# Tuning a minibinder against a cell wall assembly protein

The target is a cell wall assembly/cell proliferation coordinating protein from Enterobacterales, possibly just one domain of it: MAIKLSIGIDHLDVKSVEYKYGIILPSGYIDFLKKYNGIYIGTGSYCTIPFSKVDDGEIDFQEMYGINAINPSFDLLRANEIRNEVVVLDNPFIIGADPGGNPFLINCEKSDSAVYYWDRTHIHFDNNFDYQETGEEGNVYKLSDSFSEFYGSIIVNVGGDKKIIKEHL

The starting design is a 66-residue minibinder: MKKISRKYIKKKVKKINFDFKSFEEFKERFDILLDLFEDSKDKKDRKYILRHIEYLIRKYIDFLEQ

Structure prediction before any mutation:
């Protein structure tokens, strides 16, 4: 089956996440959580986003995590157990991943609305990253200026089977 | 050994997904990664493949815990 969207959540659930991590989430991401609360690009579908900074000239999108997921591998809080490994960002918060588990994240710092791509698996061999790793945690690339821009790039770059299934992940 | 390029490895790994519903589906994906690892001789490529194996195993453990 093609593209799975999860079950949207109440704004109180989002506030609980903000309180838990001591963060303020961007409004576009909050809207995503309230409406969809998770995306999974399933078998037969793909999402390849042009991105000239990396050596391949493109990156792949696999999933956006959600709150209260049934399967822990789709769970937003579970995914954020490793957020502090990104020492080059002040207040990282993981929102999704590529097929290899390289996270997409936001920096929940004032005035920073960008979405970042964390090459945690060291798949890219260019020198165009925005933040160099300090250990072996992986280089970080600025991917977009906002969550809304990132989300828009996902939508326009979905290919293969575009059928949408609503399924509590 | 130059039979396996980095481009080929990346292409194969990108097709690995985590929507498996059984051990057999997990094993199919694991065997693909293991074959890639056995055929690769470059240290960076082997590390990359191993990290993907690690991630696949974590996803399967999470599947069992649901």
């Amino acid at each position: 089956m093609a593209i799975k969207l999860s079950i949207g959540i109440d704004h109180l659930d989002v506030k609980s996440v903000e309180y838990k991590y001591g963060i303020i989430l961007p409004s576009g991401y909050i809207d995503f959580l309230k409406k969809y609360n998770g995306i999974y690009i399933g078998t037969g579908s793909y999402c390849t986003i042009p991105f000239s900074k990396v050596d391949d000239g493109e990156i792949d999108f696999q999933e956006m995590y959600g709150i209260n997921a049934i399967n822990p591998s789709f769970d937003l809080l579970r995914a954020n157990e490793i957020r502090n490994e990104v020492v080059v960002l002040d207040n990282p918060f993981i929102i999704g991943a590529d097929p290899g588990g390289n996270p997409f994240l936001i920096n929940c710092e004032k005035s920073d609305s960008a979405v970042y791509y964390w090459d945690r698996t060291h798949i890219h061999f260019d020198n165009n990253f925005d933040y160099q790793e300090t250990g072996e945690e992986g280089n970080v690339y600025k991917l977009s200026d906002s969550f809304s821009e990132f989300y828009g790039s996902i939508i326009v770059n979905v290919g293969g089977d575009k059928k949408i299934i609503k399924e509590h992940l | 050994m130059k039979k396996i390029s980095r481009k080929y490895i990346k292409k194969k790994v990108k097709k690995i997904n985590f929507d498996f519903k059984s051990f057999e589906e997990f094993k199919e994906r694991f065997d693909i990664l293991l074959d890639l690892f056995e055929d690769s001789k470059d240290k960076k490529d082997r590390k990359y493949i191993l990290r993907h194996i690690e991630y696949l195993i974590r996803k399967y453990i999470d599947f069992l815990e649901q």

The site spreads across the target's strands and loops. The binder's helix 1 points lysines at an acidic patch that includes the target's Asp56, Glu58 and Asp60. The loop that follows runs beside the target's Tyr40 and Thr43. Helix 3 stretches from the target's Phe125, Ile123 and Thr121, past Gly100, to Ser73 and Arg78.

All structures and binding effects here are inferred by computation, and none has been observed in an experiment.

## Helix 1, the loop and helix 3

Round 1 looks at R6I/F18W, and the predicted call is little change in binding. Before the edits, the binder's Arg6 in helix 1 rests on the target's Phe125, and its Phe18 in the loop makes a backbone hydrogen bond to the target's Tyr40. The variant cannot be placed on the target with confidence, so the tie is uncertain and there are no new contacts to explain it. The starting design remains the running best.

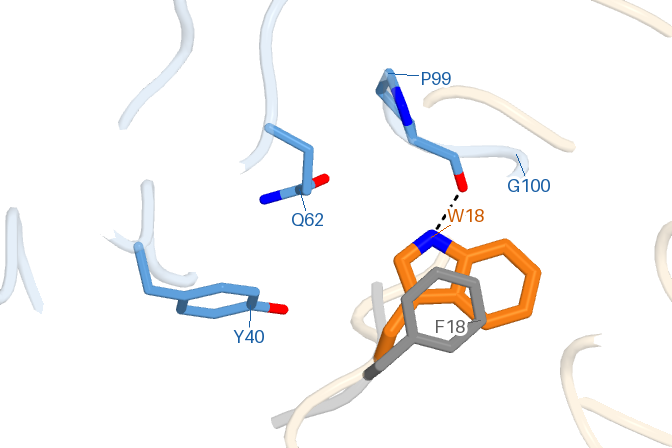
F18W near the target's Tyr40, Gln62 and Pro99, with the old side chain in gray, the new one in orange and target residues in blue. Throughout, dashed lines are the polar contacts of just the one model drawn; the text goes by what most predictions agree on, which may be fewer bonds.

In round 2, the predicted effect of K14R/Y55N on affinity is beneficial. In helix 3, Tyr55 lies against the target's Gly100 and Gly101. Its replacement, Asn55, still meets Gly100 and adds a hydrogen bond to the backbone of the target's Pro99. A short polar side chain plausibly suits a loop that offers mostly backbone. In helix 1, position 14 gives up salt bridges to the target's Glu58 and Asp60, with the new arginine only grazing the target's Thr48. Neither edit can take sole credit, and both enter the running best.

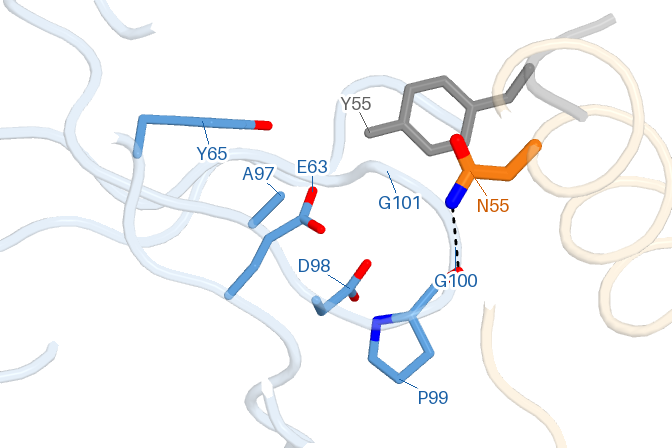
Y55N beside the target's Pro99, Gly100 and Gly101.

Round 3's K59E yields a binder predicted to grip the target far less firmly than the running best. Lys59 in helix 3 forms a salt bridge with the target's Glu63 and lies against the target's Ser73, hydrogen bonding to its backbone. With glutamate there, no reliable bound structure emerges. The likely cause is that an attractive charge pair has become a repulsive one. Lys59 stays.

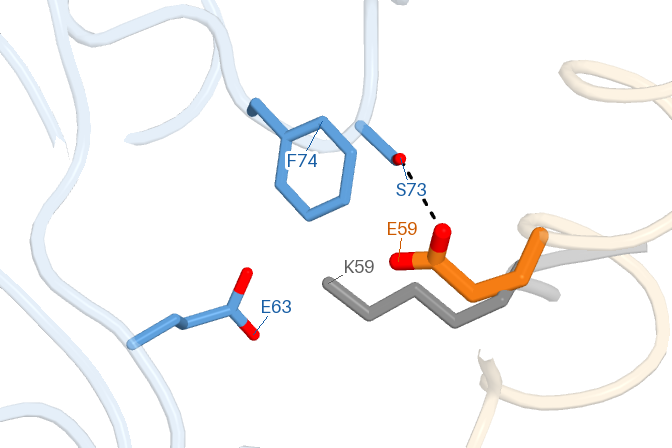
K59E with the target's Glu63, Ser73 and Phe74.

With Y48F/R51A in round 4, computed binding appears greatly enhanced. Both positions are in helix 3. Phe48 sits on the target's Ile123 as the tyrosine did, now without a hydroxyl. Ala51 keeps the contact with the target's Thr121 but loses the arginine's hydrogen bond to that residue's backbone.

No contact is gained, so the explanation is tentative: a smaller, less polar face may settle against this loop more easily, with fewer polar groups to strip of water. The pair is carried forward, with the share of each edit unknown.

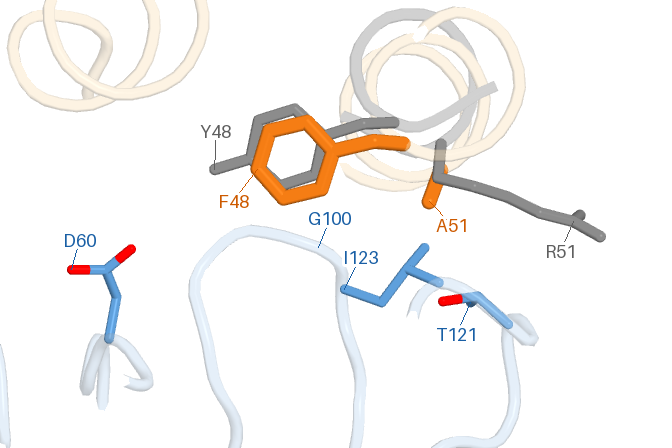
Y48F/R51A facing the target's Thr121 and Ile123.

## Around the target's Tyr40, Thr121 and acidic patch

The N17D variant of round 5 is predicted to be a better binder than the running best. In the binder's loop, Asn17 contacts and hydrogen bonds to the target's Thr43, while Asp17 does both with Thr43 and Tyr40. A carboxylate is a good acceptor for hydroxyl groups, which may explain the gain. Nearby, the binder's Phe18 picks up the target's Pro99, and its Asp19 trades hydrogen bonds to Thr43 for contact with the target's Phe74. The edit is kept.

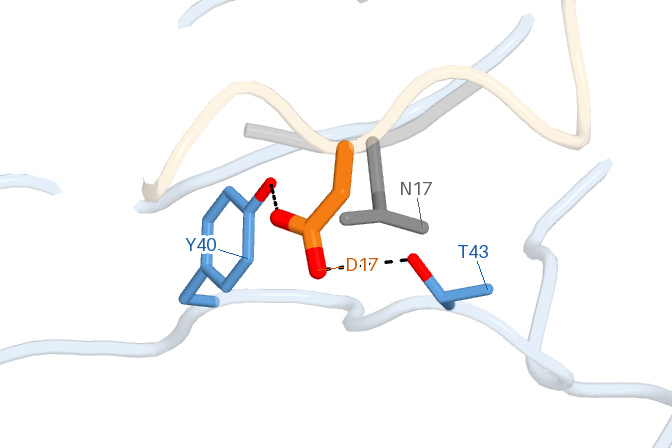
N17D with the target's Tyr40 and Thr43.

Introducing A51Q in round 6 sharply lowers predicted affinity. The binder's Gln51 touches the target's Thr121 just as alanine does, so the contacts alone do not explain the drop. Still, glutamine and the earlier arginine are both long and polar, and both belong to designs that fare worse than the alanine version. This spot seems to prefer a small nonpolar residue, and Ala51 stays.

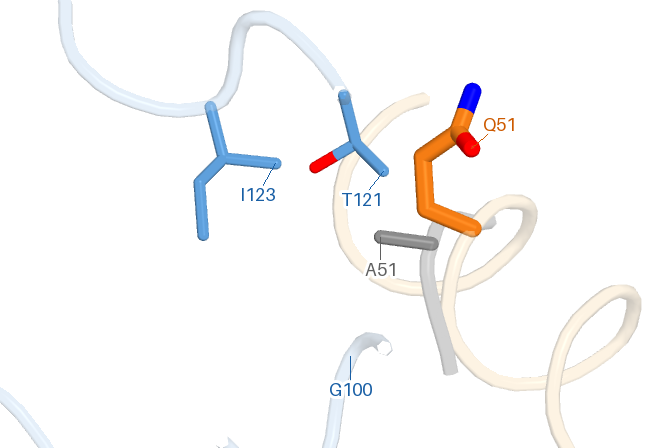
A51Q near the target's Gly100, Thr121 and Ile123.

Round 7 looks at K10L/R14Y, and the predicted call is much weaker binding. In the running best, helix 1 uses Lys10 for salt bridges to the target's Asp56 and Glu58, and Arg14 now leans on the target's Tyr46. The variant has no trustworthy placement on the target. Removing both positive charges opposite an acidic patch is a plausible cause, though the blame cannot be divided. Both edits are dropped.

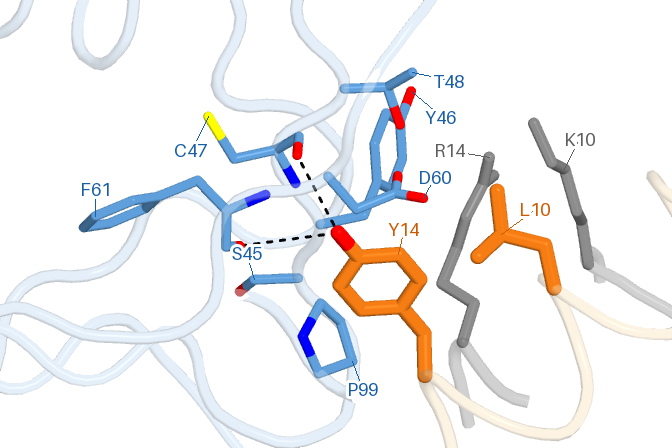
K10L/R14Y near the target's Tyr46, Thr48 and Asp60.

## Along helix 1 and helix 3

In round 8, S5T has no expected effect on affinity. Position 5 sits in the loop just before the binder's helix 1, where neither serine nor threonine keeps up a contact with the target. The extra methyl group presumably has nothing to press against. The binder's Asp17 loses some contact with the target's Tyr40, at no evident cost. Ser5 stays.

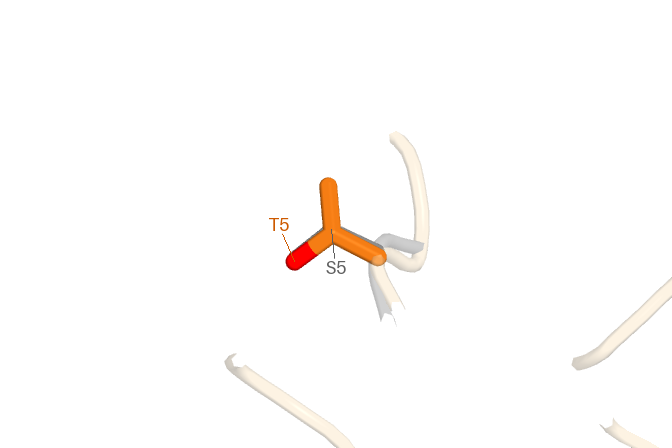
S5T, with no target residue close enough to draw.

Round 9's K44L/K47L yields a binder predicted to hold the target much less firmly. In helix 3, Lys44 rests on the target's Phe125 and Lys47 on the target's His122. Both leucines land on Phe125, which sounds like a good hydrophobic match, but the His122 contact disappears. Farther off, the binder's loop loosens: Asp17 and Asp19 lose contacts with the target's Tyr40, and Phe18 leaves the target's Pro99. The pair may shift how the whole binder sits. The lysines stay.

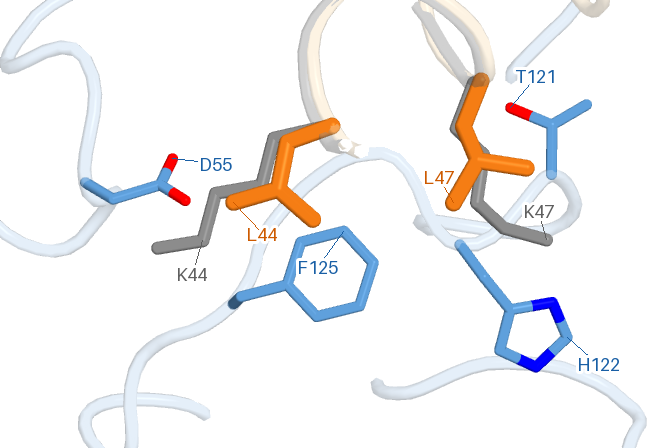
K44L/K47L near the target's His122 and Phe125.

With R14S in round 10, predicted binding appears greatly diminished. Arg14 reaches from helix 1 to the target's Tyr46, whereas serine only brushes the target's Ser45. The binder's Asp17 also stops resting on the target's Tyr40. This single edit shows that position 14 matters in its own right, probably because it takes a long, positively charged side chain to reach the target and complement the acids nearby. Arg14 stays.

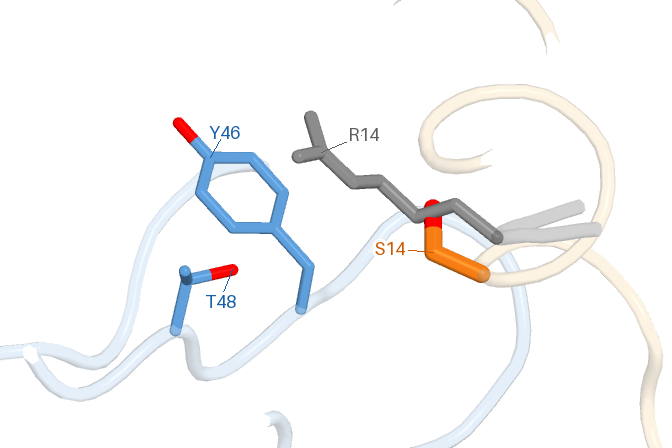
R14S with the target's Tyr46 and Thr48.

The D62Y variant of round 11 is predicted to be neither better nor worse than the running best. Late in helix 3, the binder's Asp62 lies against the target's Pro72 and Ser73, with a hydrogen bond to Ser73 and a salt bridge to the target's Arg78. Tyrosine gives up both polar links but lies against all three residues. Broader packing may make up for the lost charge pairing. Asp62 is retained.

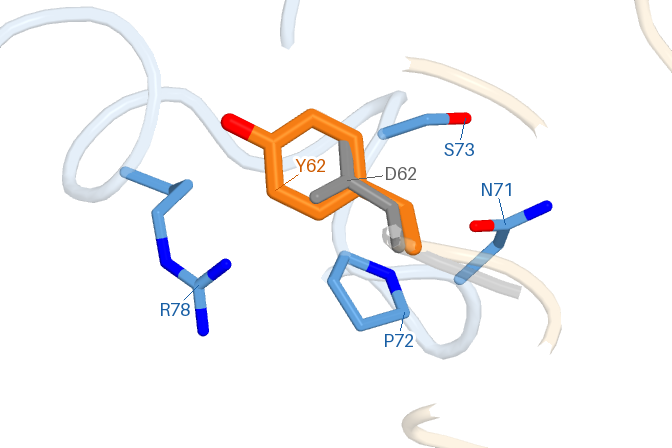
D62Y with the target's Pro72, Ser73 and Arg78.

## The loop and the rim of the interface

Introducing F20P in round 12 raises predicted affinity. Neither phenylalanine nor proline at this binder loop position holds a contact with the target, so the effect is probably indirect. Proline restricts the backbone and may steady the loop in a useful shape.

Elsewhere, the binder's Arg14 gains salt bridges to the target's Glu58 and Asp60, and its Lys59 meets the target's Phe74. The binder's Asp19 loses a salt bridge to the target's Lys4 but also escapes an unfavorable approach to the target's Glu167, while its Phe18 leaves the target's Gln62. Pro20 joins the running best.

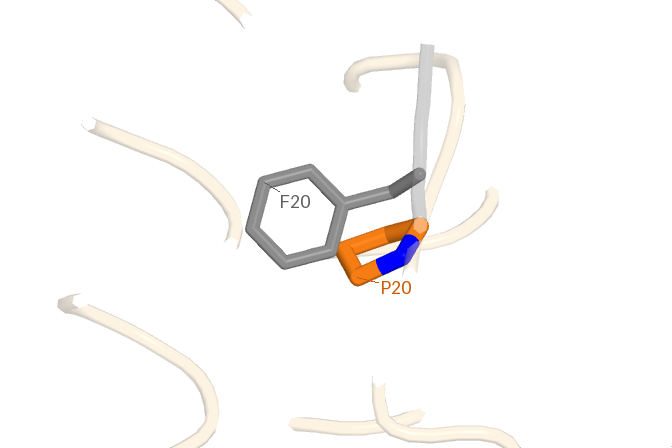
F20P, with no target residue near enough to show.

Round 13 looks at D19A, and the predicted call is essentially unchanged binding. The binder's Asp19 touches the target's Tyr40 and Phe74 and makes a backbone hydrogen bond to Tyr40. Alanine loses Phe74 but keeps both Tyr40 contacts, suggesting that the backbone matters more here than the carboxylate. The binder's Lys21 gains a salt bridge to the target's Glu167 but also approaches the target's like-charged Lys4. Asp19 stays.

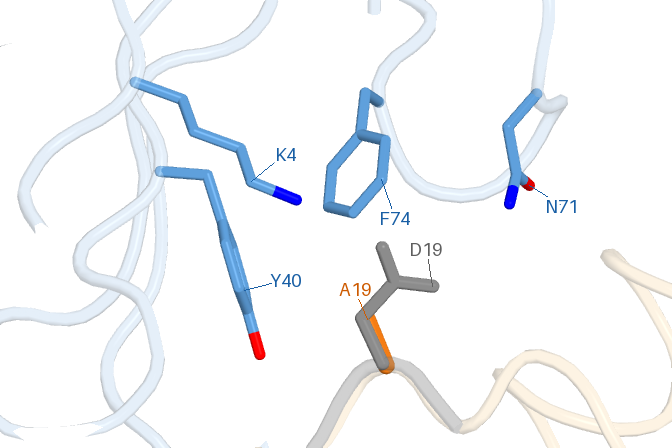
D19A near the target's Lys4, Tyr40 and Phe74.

In round 14, F63Y has no notable effect on predicted affinity. The binder's Phe63, near the end of helix 3, only skims the target's Asn71, and tyrosine does the same. The added hydroxyl apparently finds no partner on the target, and the edit is not kept.

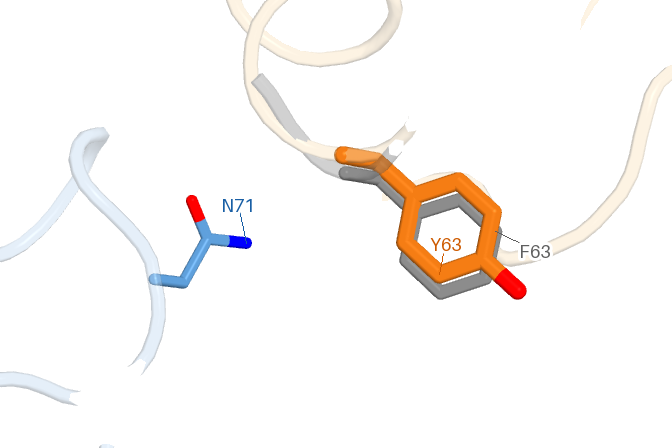
F63Y beside the target's Asn71.

Round 15's D19A/E38K yields a binder expected to grip about as firmly as the running best. Ala19 again keeps its hold on the target's Tyr40 and loses Phe74. Position 38, in the binder's helix 2, has no lasting target contact as either glutamate or lysine. Since D19A alone is also neutral, the charge reversal seems to add little. Neither edit is adopted.

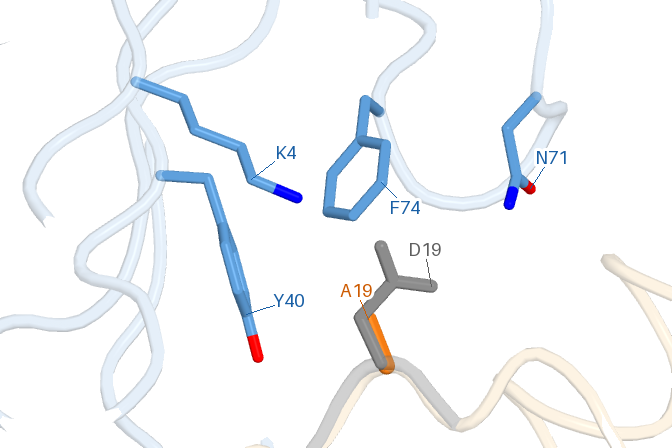
The D19A edit of this pair, near the target's Lys4, Tyr40 and Phe74.

With I16V in round 16, computed binding appears unaffected. Neither side chain at this binder loop position steadily engages the target, so trimming one carbon probably costs nothing at the interface. The binder's Asp19 regains its salt bridge to the target's Lys4 without a clear benefit. Ile16 stays.

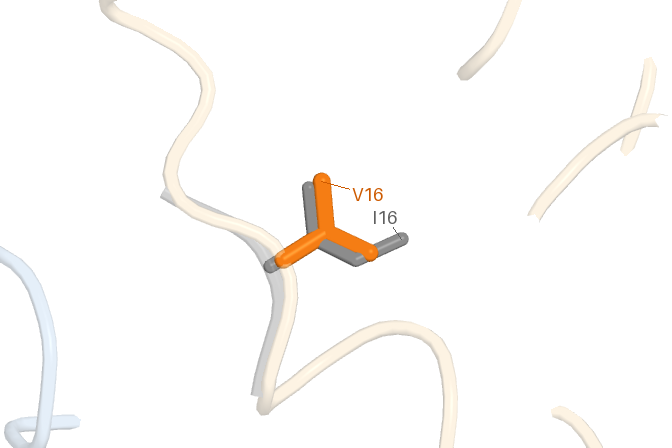
I16V, with no target residue close enough to appear.

## What this target wants

The best design overall carries K14R/N17D/F20P/Y48F/R51A/Y55N. It is predicted to bind far better than the starting design, with a confidently modelled interface.

Its sequence is: MKKISRKYIKKKVRKIDFDPKSFEEFKERFDILLDLFEDSKDKKDRKFILAHIENLIRKYIDFLEQ

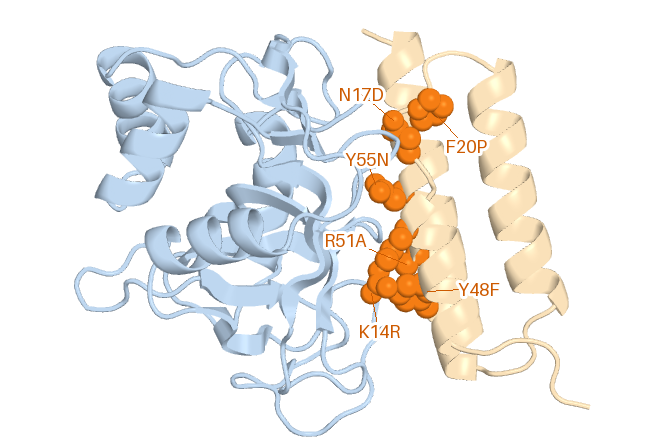
The whole final complex, with the target in pale blue, the binder in pale orange and side chains that differ from the start as orange spheres.

On the binder's helix 1, the predictions favor long, positively charged side chains. Lys10 and Arg14 together cover the target's Asp56, Glu58 and Asp60, and Arg14 also reaches the target's Tyr46 and Thr48. In the loop, they favor Asp17 as a hydrogen bond acceptor for the target's Tyr40 and Thr43, with proline at position 20. Binder positions 18 and 19 hold Tyr40 through their backbone, and 19 tolerates alanine.

On helix 3, they favor nonpolar Phe48 and small Ala51 against the target's Ile123 and Thr121, and a positive Lys59 opposite the target's Glu63. Short, polar Asn55 appears to suit the backbone of the target's Pro99, though it was introduced only as part of a pair. Binder position 62 accepts either aspartate or tyrosine, and the substitutions tried at 5, 16, 38 and 63 make little predicted difference.

The predictions argue against an acid at binder position 59, a long polar residue at 51 and a short one at 14. They also disfavor removing both positive charges at 10 and 14, or replacing both lysines at 44 and 47 with leucine.